The target is a protein from Flavobacteriaceae that contains an HMA (heavy-metal-associated) domain. Its site is a face of strands with adjoining loops, and the binder is an antibody Fv.

Target sequence: MKNMLMILLVSLFGFAVQAQEKKSKNAKYDVEVKGNCEMCKKRIEKAAYSVPGVKSAVWHSDDQILHLVFNEQKCSAMDVEKAVANAGHDTKDVKSPEESYNKLHECCQYDRK

Starting design: VH: QVQLQESGPGLVKPSETLSLTCTVSGFSVSSALWHWVRQAPGKGLEWLGVIYDDGDTDYNTPFTSRLTISVDTSKNQFSLKLSSVTAADTAVYYCAREEYHSLAHWGQGTLVTVSS VL: EIVLTQSPDFQSVTPKEKVTITCRASQSVDRLLHWYQQKPDQSPKLLIKHASTLASGIPSRFSGSGSGTDFTLTINSLEAEDAATYYCQQARSDVSTFGQGTKLEIK

Folding the sequences together gives this model.
């Protein structure tokens, strides 16, 4: 009984590992990131590039989209969103802590609503 | 004013290696992602592969054993080598620059004919 | 491999009409779906990026919509210069693919 349960758990874990072996080394992701200006662009991109595995990060104020290429084996889109949010910039899925947002220069304090 | 120009032999014999170069002007070859796309006469577009900033590549599945894409930063060029060609490889070959996951800039294309 | 199926393959259209071209993906490509225009003896030209964003220099009569598996390119008031072949492309997968193309002819 216990040995059969352990074998099943190992099999399920092995299957999950095989599924993750299909993770892209060059995953592409677009995410909404709030910001106002060129200072926001530099801050957002710097935060994204601080995540190990990010290969390209470009943000534009006119469409509010962060365009990413990253190694999914090293990081996730969520890791990048968290780093950007911690730098003061709300993303689609992650809101910046109030402390981080409040540290932005006044001209960079975008509308959070 | 980014310009891409394909160059190479227009005629290649079967079983030999097709070799093309894309010369990049007005932009650094090391600052972008570079693609090759081909179009057989009267047919649609076929994506061949991409080379990334770090020299990594992704190739379309049928070409993984025959295709090599590489960059020469000293000449501001990137290249395509396709080995063991057949008549099915006759096409117009385009180089292209990726911008935000889309192919924003294209060369004018060069026809390569594979014939005995 | 993600297969993109365009509809229709060919369409003969009158100027000023609204034209709709669809692209269906065999699995989700999120919004990483792009549209290109190719005129005879010319290189492809990017029209729409990321499903709905107009590329630089493209007239506003072109628009795109969709996400996931179903995408649409619309020309709201067709002009004679829009006679061309249109391709969708997905960039979601490591292996990118194009649709088979849609040829638009005038009259």
């Amino acid at each position: 009984m216990k040995n059969m349960l352990m074998i099943l758990l190992v099999s399920l874990f092995g299957f999950a590992v095989q599924a993750q072996e299909k993770k892209s080394k060059n995953a592409k992701y677009d995410v909404e990131v709030k910001g106002n200006c060129e200072m926001c662009k530099k801050r957002i991109e710097k935060a994204a590039y601080s995540v190990p595995g990010v290969k390209s990060a470009v943000w534009h104020s006119d469409d509010q989209i962060l365009h990413l290429v990253f190694n999914e084996q090293k990081c996730s889109a969520m890791d990048v969103e968290k780093a950007v949010a911690n730098a003061g910039h709300d993303t689609k899925d992650v809101k910046s802590p109030e402390e981080s947002y409040n540290k932005l220069h006044e001209c960079c304090q975008y509308d959070r609503k | 004013q980014v310009q891409l120009q394909e160059s190479g032999p227009g005629l290649v014999k079967p079983s030999e290696t097709l070799s093309l170069t894309c010369t990049v002007s007005g932009f650094s070859v090391s600052s972008a992602l570079w693609h090759w796309v081909r179009q057989a006469p009267g047919k649609g577009l076929e994506w061949l592969g991409v080379i990334y900033d770090d020299g990594d590549t992704d190739y379309n599945t049928p070409f993984t054993s025959r295709l090599t894409i590489s960059v020469d930063t000293s000449k501001n060029q990137f290249s395509l080598k396709l080995s063991s060609v057949t008549a099915a490889d006759t096409a117009v070959y385009y180089c292209a620059r990726e911008e935000y996951h889309s192919l924003a800039h294209w060369g004018q294309g060069t026809l390569v004919t594979v014939s005995s | 491999e993600i297969v993109l199926t365009q509809s229709p393959d060919f369409q003969s259209v009158t100027p000023k009409e609204k034209v709709t071209i669809t692209c269906r993906a065999s699995q989700s490509v999120d919004r990483l779906l792009h549209w290109y225009q190719q005129k005879p003896d010319q290189s492809p030209k990017l029209l729409i990026k990321h499903a709905s964003t107009l590329a630089s220099g493209i007239p506003s009569r072109f628009s795109g919509s969709g996400s996931g598996t179903d995408f649409t390119l619309t020309i709201n008031s067709l002009e004679a210069e829009d006679a061309a072949t249109y391709y969708c492309q997905q960039a979601r997968s490591d292996v990118s693919t194009f649709g088979q193309g849609t040829k638009l002819e005038i009259k």

The strands contribute Lys28, Asp30, Lys55, Ser56, Val58, His60, Ile65, His67 and Val69, and the loops add Ser24, Lys25, Asn26, Asp62 and Asp63. Binder residues carry the prefix VH or VL, target residues have none, and numbering is sequential along each chain.

All structures and all effects on binding are computed, not measured. Each round modifies the baseline, meaning the best design so far, and is compared with it.

## Round 1: VH Leu33Phe

VH Leu33, in CDR-H1, has no consistent contact with the target. Changing it to phenylalanine is predicted to improve binding, and the variant becomes the baseline. The ring rests against Ser56 and Val69, probably reaching a patch of the strands that leucine leaves uncovered.

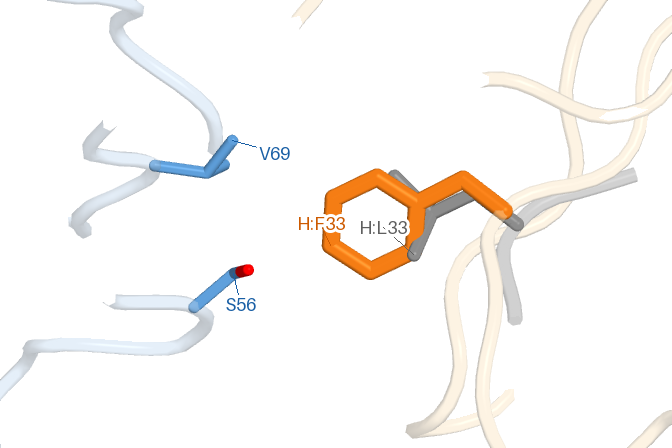
VH Leu33Phe beside Ser56 and Val69, with the old side chain in gray, the new one in orange and target residues in blue. These views use one predicted model apiece and draw its polar contacts as dashes; the text goes by what most predictions agree on, which may be fewer bonds.

## Round 2: VH Glu99Asp

This change shortens an acidic CDR-H3 residue that makes no lasting target contact. Predicted affinity is about the same, so the baseline stands. Aspartate also stays clear of the target, and the hydrogen bond from VH Tyr100 to His60 disappears at little apparent cost.

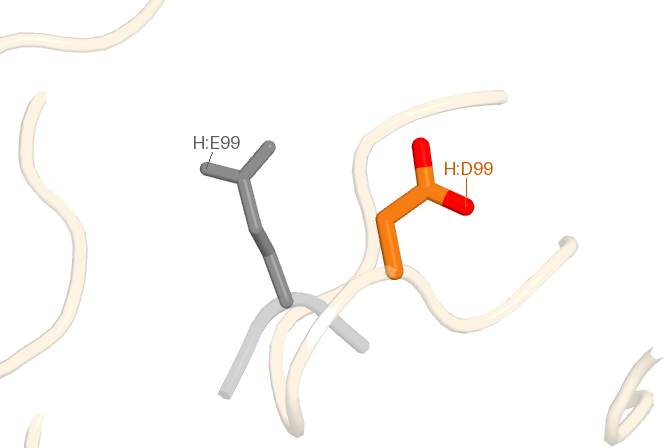
VH Glu99Asp, with no target residue near enough to be drawn.

## Round 3: VH His101Gly

Glycine replaces a CDR-H3 histidine that lies against Lys28, His67 and Leu68 and hydrogen-bonds to Asp30 and the Leu68 backbone. Predicted affinity falls sharply, and the change is dropped. No reliable bound arrangement emerges. Glycine may both remove packing surface and leave the loop too flexible.

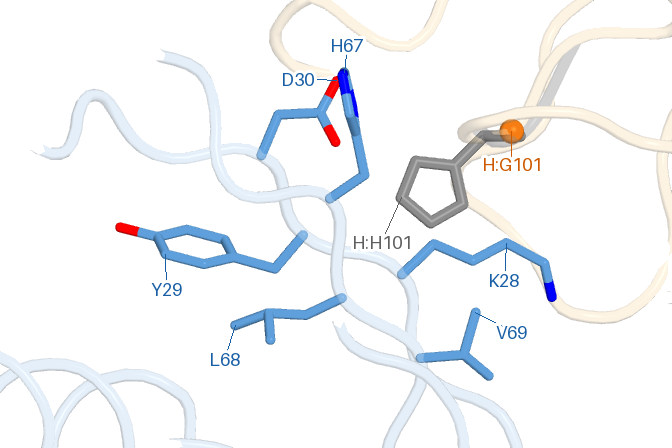
VH His101Gly overlaid on the baseline pose, near Lys28, Asp30, His67 and Leu68.

## Round 4: VH Asp56Arg

VH Asp56, in CDR-H2, forms a hydrogen bond with Asn26 and a salt bridge with Lys55. Arginine here is strongly disfavored by the calculation and is not kept. The antibody cannot be placed with confidence, plausibly because a long, positive side chain is ill suited to the neighborhood of Lys25 and Lys55.

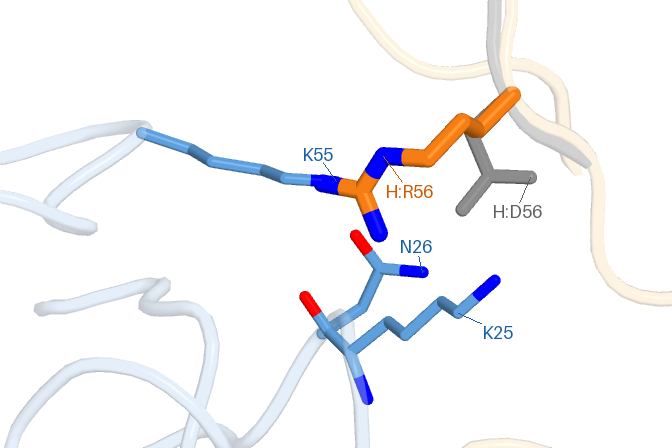
VH Asp56Arg overlaid on the baseline pose, near Lys25, Asn26 and Lys55.

## Round 5: VH Tyr100Leu

Leucine replaces a CDR-H3 tyrosine that covers Val58, His60 and His67 and hydrogen-bonds to His60. Predicted binding is essentially preserved, and the baseline keeps tyrosine. Leucine still meets Val58 and His67, which suggests that the aromatic ring and its contact with His60 add little net benefit.

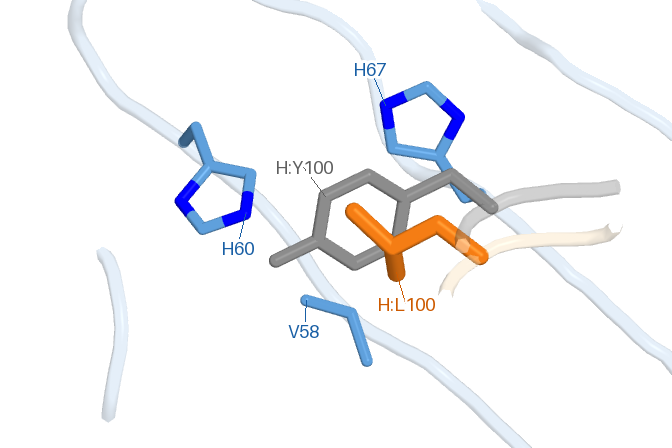
VH Tyr100Leu with Val58, His60 and His67.

## Round 6: VH Asp56Asn

The aspartate that engages Asn26 and Lys55 now becomes its neutral amide. This is predicted to impair binding severely, and aspartate stays. The calculation yields no dependable complex. Because the two side chains are similar in size, the likely cause is the lost charge or the exchange of a hydrogen-bond acceptor for a donor.

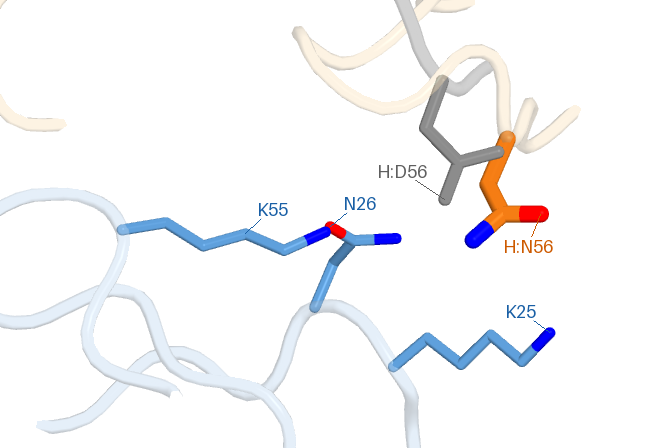
VH Asp56Asn with Lys25, Asn26 and Lys55.

## Round 7: VH Asp56Glu

Glutamate adds a methylene group to the same acidic partner of Asn26 and Lys55. Predicted affinity falls steeply, so the change is discarded. The binding geometry is again uncertain. Negative charge alone is evidently insufficient, and the variants together suggest that this position needs aspartate's short reach as well as its carboxylate.

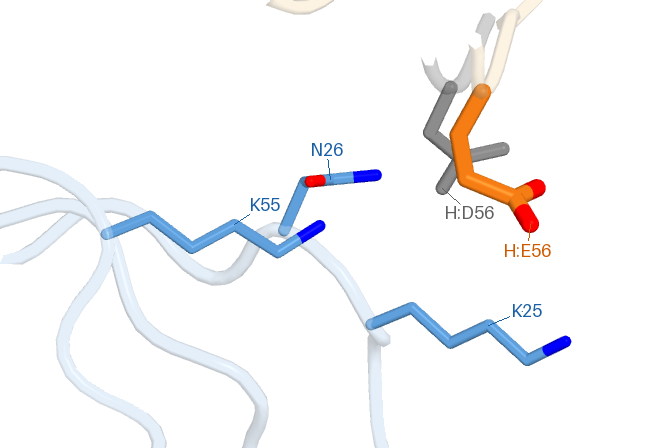
VH Asp56Glu with Lys25, Asn26 and Lys55.

## Round 8: VL Asp94His

VL Asp94, in CDR-L3, sits against Ser24 and hydrogen-bonds to it. Histidine in its place is predicted to diminish binding greatly and is not adopted. No trustworthy pose is found. A small acid probably suits this lysine-rich stretch of the target better than a bulkier, largely neutral ring.

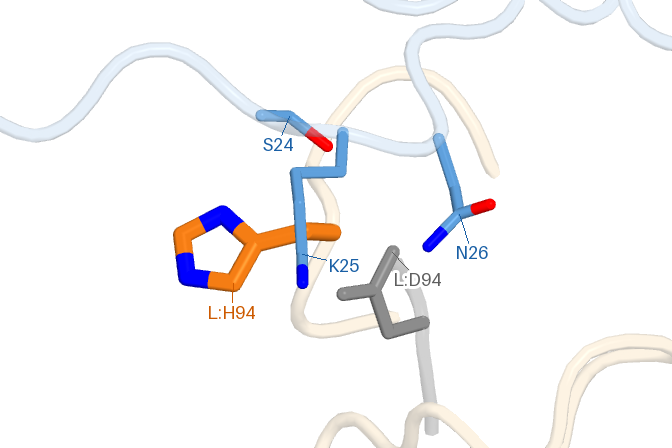
VL Asp94His beside Ser24, Lys25 and Asn26.

## Round 9: VH Tyr52Asn

Asparagine replaces a CDR-H2 tyrosine that leans on Asn26 and hydrogen-bonds to Lys28. The calculation strongly disfavors the change, and the baseline holds. New contacts cannot be assigned reliably. Asparagine can form hydrogen bonds, but it presumably lacks the length and flat surface needed to serve both partners.

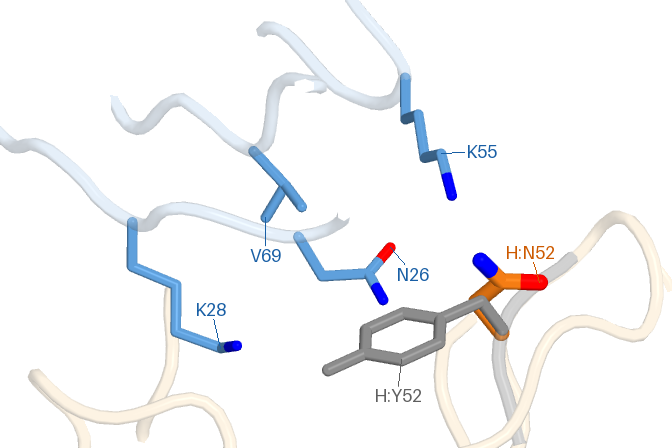
VH Tyr52Asn overlaid on the baseline pose, near Asn26, Lys28, Lys55 and Val69.

## Round 10: VL His50Thr

VL His50, in CDR-L2, packs against His67. With threonine there, predicted affinity is roughly level, and histidine is retained. Threonine only grazes Asp30 and His67, and the salt bridge between VH Asp56 and Lys55 is lost. The sensitivity of VH Asp56 may therefore depend on something beyond that bridge, such as its bond to Asn26.

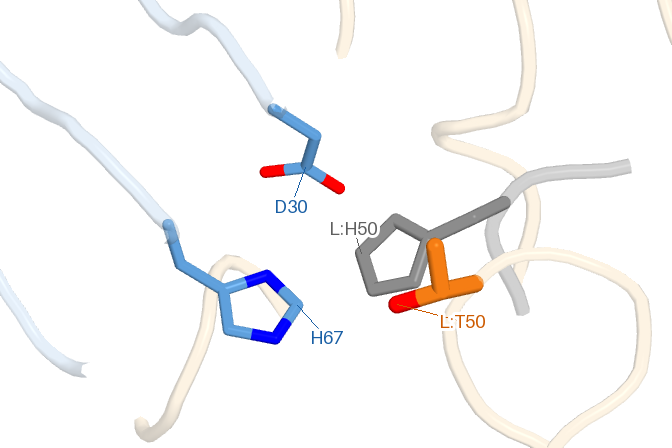
VL His50Thr with Asp30 and His67.

## Round 11: VH Ala32Ser + VH Tyr100Gly

Serine replaces VH Ala32, a CDR-H1 residue without stable target contact, while glycine removes the VH Tyr100 side chain that engages Val58, His60 and His67. The pair is predicted to boost binding and becomes the baseline.

VH Ser32 makes no persistent contact, and VH Gly100 merely brushes His67, so the contacts do not explain the gain. The loops may settle more easily against the target, but neither change is tested alone and neither can take the credit.

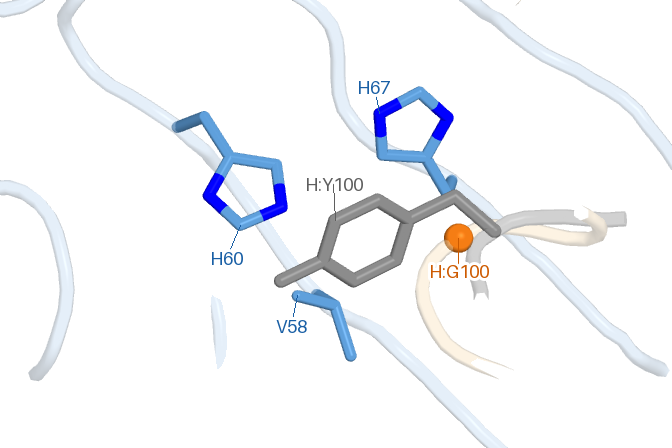
VH Tyr100Gly with Val58, His60 and His67.

## Round 12: VL Arg92Trp

Tryptophan replaces a CDR-L3 arginine that has only marginal contact with Lys28. Predicted affinity falls, and arginine stays. The contact with Lys28 remains just as faint and offers no clear explanation. The large ring may simply find no surface to bury itself against.

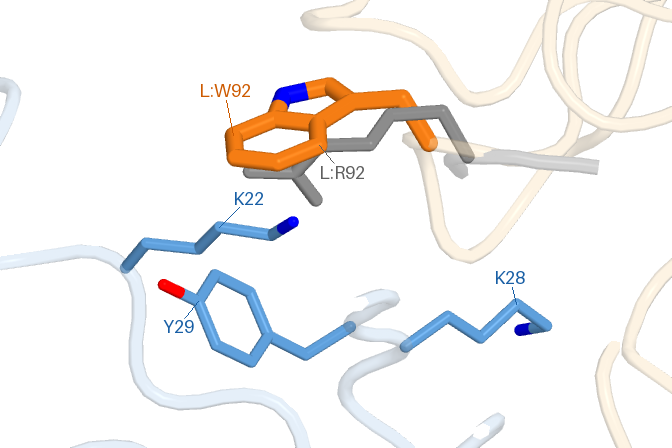
VL Arg92Trp near Lys22, Lys28 and Tyr29.

## Round 13: VH Glu99Asp

This change returns on a baseline in which VH Glu99 lightly touches His60. It is predicted to leave binding about the same and is not carried forward. Aspartate skims Val58 and His60. As in round 2, the position seems too peripheral for the length of the acid to matter.

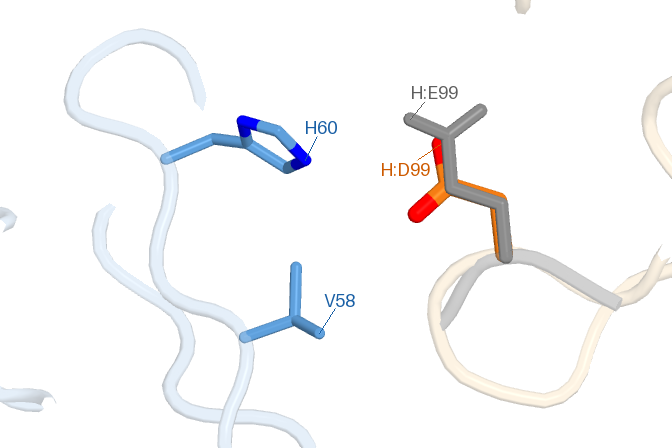
VH Glu99Asp with Val58 and His60.

## Round 14: VH Tyr52Glu + VL His50Asn

Glutamate replaces VH Tyr52, the partner of Asn26 and Lys28. Asparagine replaces VL His50, which now hydrogen-bonds to Asp30 and His67 and packs against the latter. Together they are predicted to impair binding greatly, and both are dropped.

No convincing complex is obtained. Round 9 makes loss of the tyrosine ring a plausible cause, although the effects of the two changes cannot be separated.

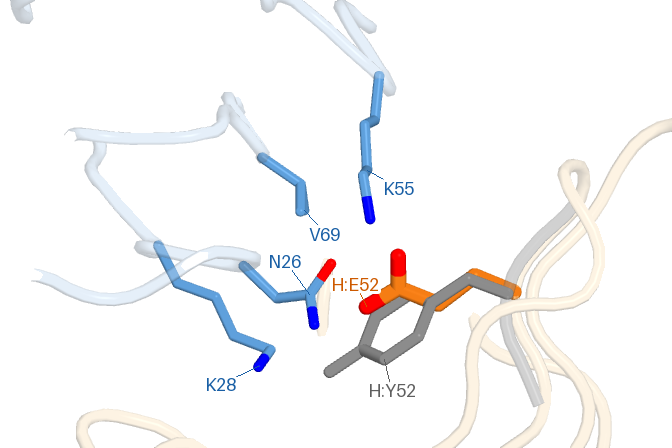
VH Tyr52Glu overlaid on the baseline pose, near Asn26, Lys28, Lys55 and Val69.

## Round 15: VH Asp53Ser

VH Asp53, in CDR-H2, makes only glancing contact with Lys55. Serine here is favored by the calculation and enters the baseline.

Its own contact with Lys55 is equally slight. Elsewhere, VL Asp94 gains a salt bridge to Lys28, VL Leu32 no longer packs against that lysine, and VL His50 loses its hydrogen bond to Asp30. Removing a poorly paired charge from an acid-rich loop may ease repulsion and let the interface resettle.

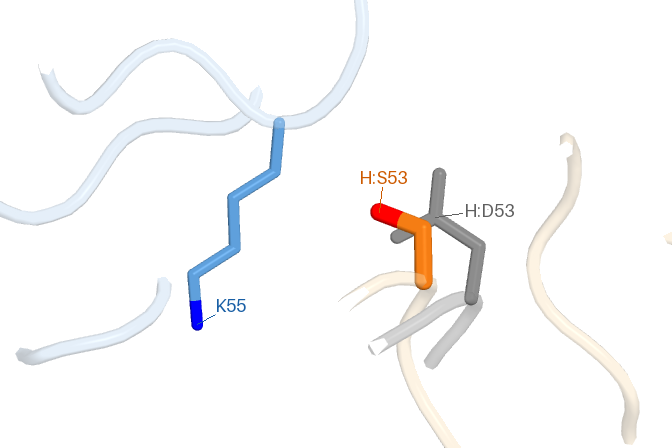
VH Asp53Ser beside Lys55.

## Round 16: VH His101Pro

Proline replaces the histidine that contacts Lys28, His67 and Leu68 and hydrogen-bonds to Asp30 and the Leu68 backbone. Predicted affinity rises, making this variant the baseline.

Proline packs only against His67. VL Leu32 now lies against Lys28 and Asp30, and VL His50 switches its hydrogen bond from His67 to Asp30. Unlike glycine, tested on an earlier baseline, proline restricts the backbone and offers a nonpolar ring. It may thus steady CDR-H3 while VL takes over some of the histidine's partners.

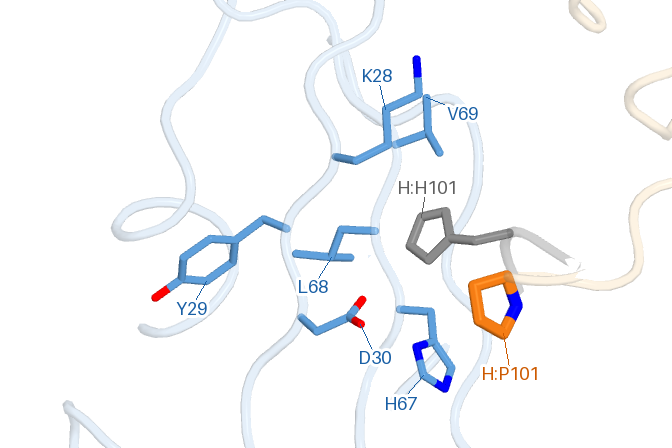
VH His101Pro near Lys28, Asp30, His67 and Leu68.

## Round 17: VH Tyr52His

VH Tyr52 now rests on Asn26 and Val69 and hydrogen-bonds to Lys28. Exchanging it for histidine is predicted to diminish binding sharply, so tyrosine remains.

Histidine packs against Asn26 and hydrogen-bonds to it, and VH Ser53 gains a bond to the Lys55 backbone, but this position loses Lys28 and Val69. Like asparagine and glutamate, histidine probably cannot match tyrosine's combination of surface and reach.

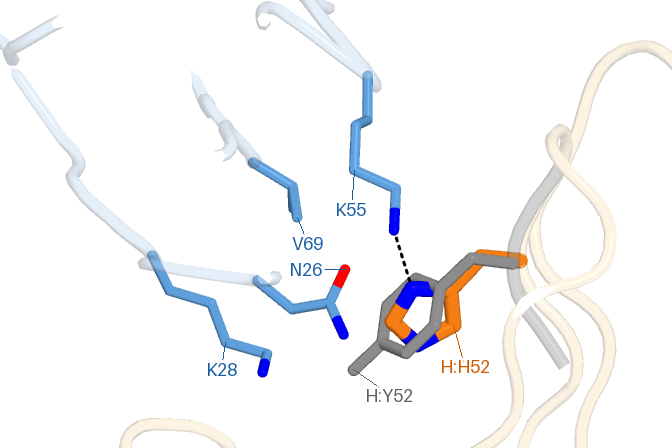
VH Tyr52His with Asn26, Lys28, Lys55 and Val69.

## The resulting design and the target's preferences

The best design is that of round 16, carrying VH Ala32Ser + VH Leu33Phe + VH Asp53Ser + VH Tyr100Gly + VH His101Pro. It is predicted to bind far better than the starting design, although confidence in its modelled interface is moderate.

Final design: VH: QVQLQESGPGLVKPSETLSLTCTVSGFSVSSSFWHWVRQAPGKGLEWLGVIYSDGDTDYNTPFTSRLTISVDTSKNQFSLKLSSVTAADTAVYYCAREEGPSLAHWGQGTLVTVSS VL: EIVLTQSPDFQSVTPKEKVTITCRASQSVDRLLHWYQQKPDQSPKLLIKHASTLASGIPSRFSGSGSGTDFTLTINSLEAEDAATYYCQQARSDVSTFGQGTKLEIK

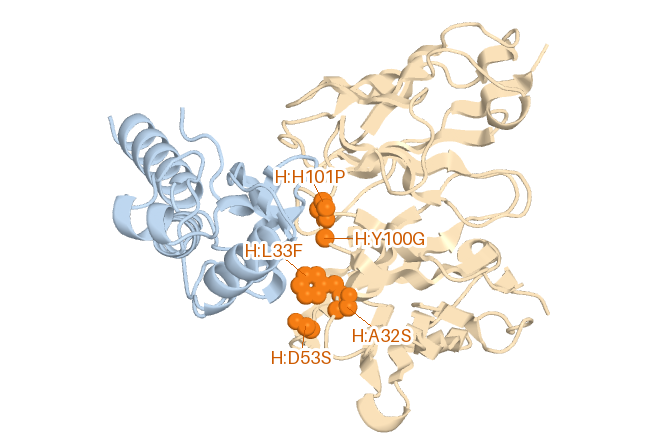
The whole final complex, with the target in pale blue, the binder in pale orange and side chains that differ from the start as orange spheres.

Around Ser24, Asn26, Lys28 and Lys55, the predictions favor a tyrosine surrounded by short acids. VH Tyr52 spans Asn26, Lys28 and Val69, VH Asp56 bonds to Asn26, and VL Asp94 links Ser24 and Lys28. None of them tolerates the replacements tried. VH Asp54 pairs with Lys55 and VH Asp58 bonds to Asn26, though neither is varied. Acid is not favored everywhere, since serine is preferred at VH position 53.

Over the strands, the predictions favor an aromatic ring at VH position 33, against Lys55, Ser56 and Val69, and a compact, rigid proline at VH position 101, against His67. VH position 100 needs no large side chain, at least alongside VH Ser32, and VH position 99 accepts either acid. VL Leu32 covers Lys28 and Asp30, and VL Thr53 bonds to Asp63. VL His50 meets Asp30, Ile65 and His67, although threonine is tolerated there on an earlier baseline.

The calculations argue against smaller polar residues at VH position 52, altered charge or length at VH position 56, glycine at VH position 101, histidine at VL position 94 and tryptophan at VL position 92.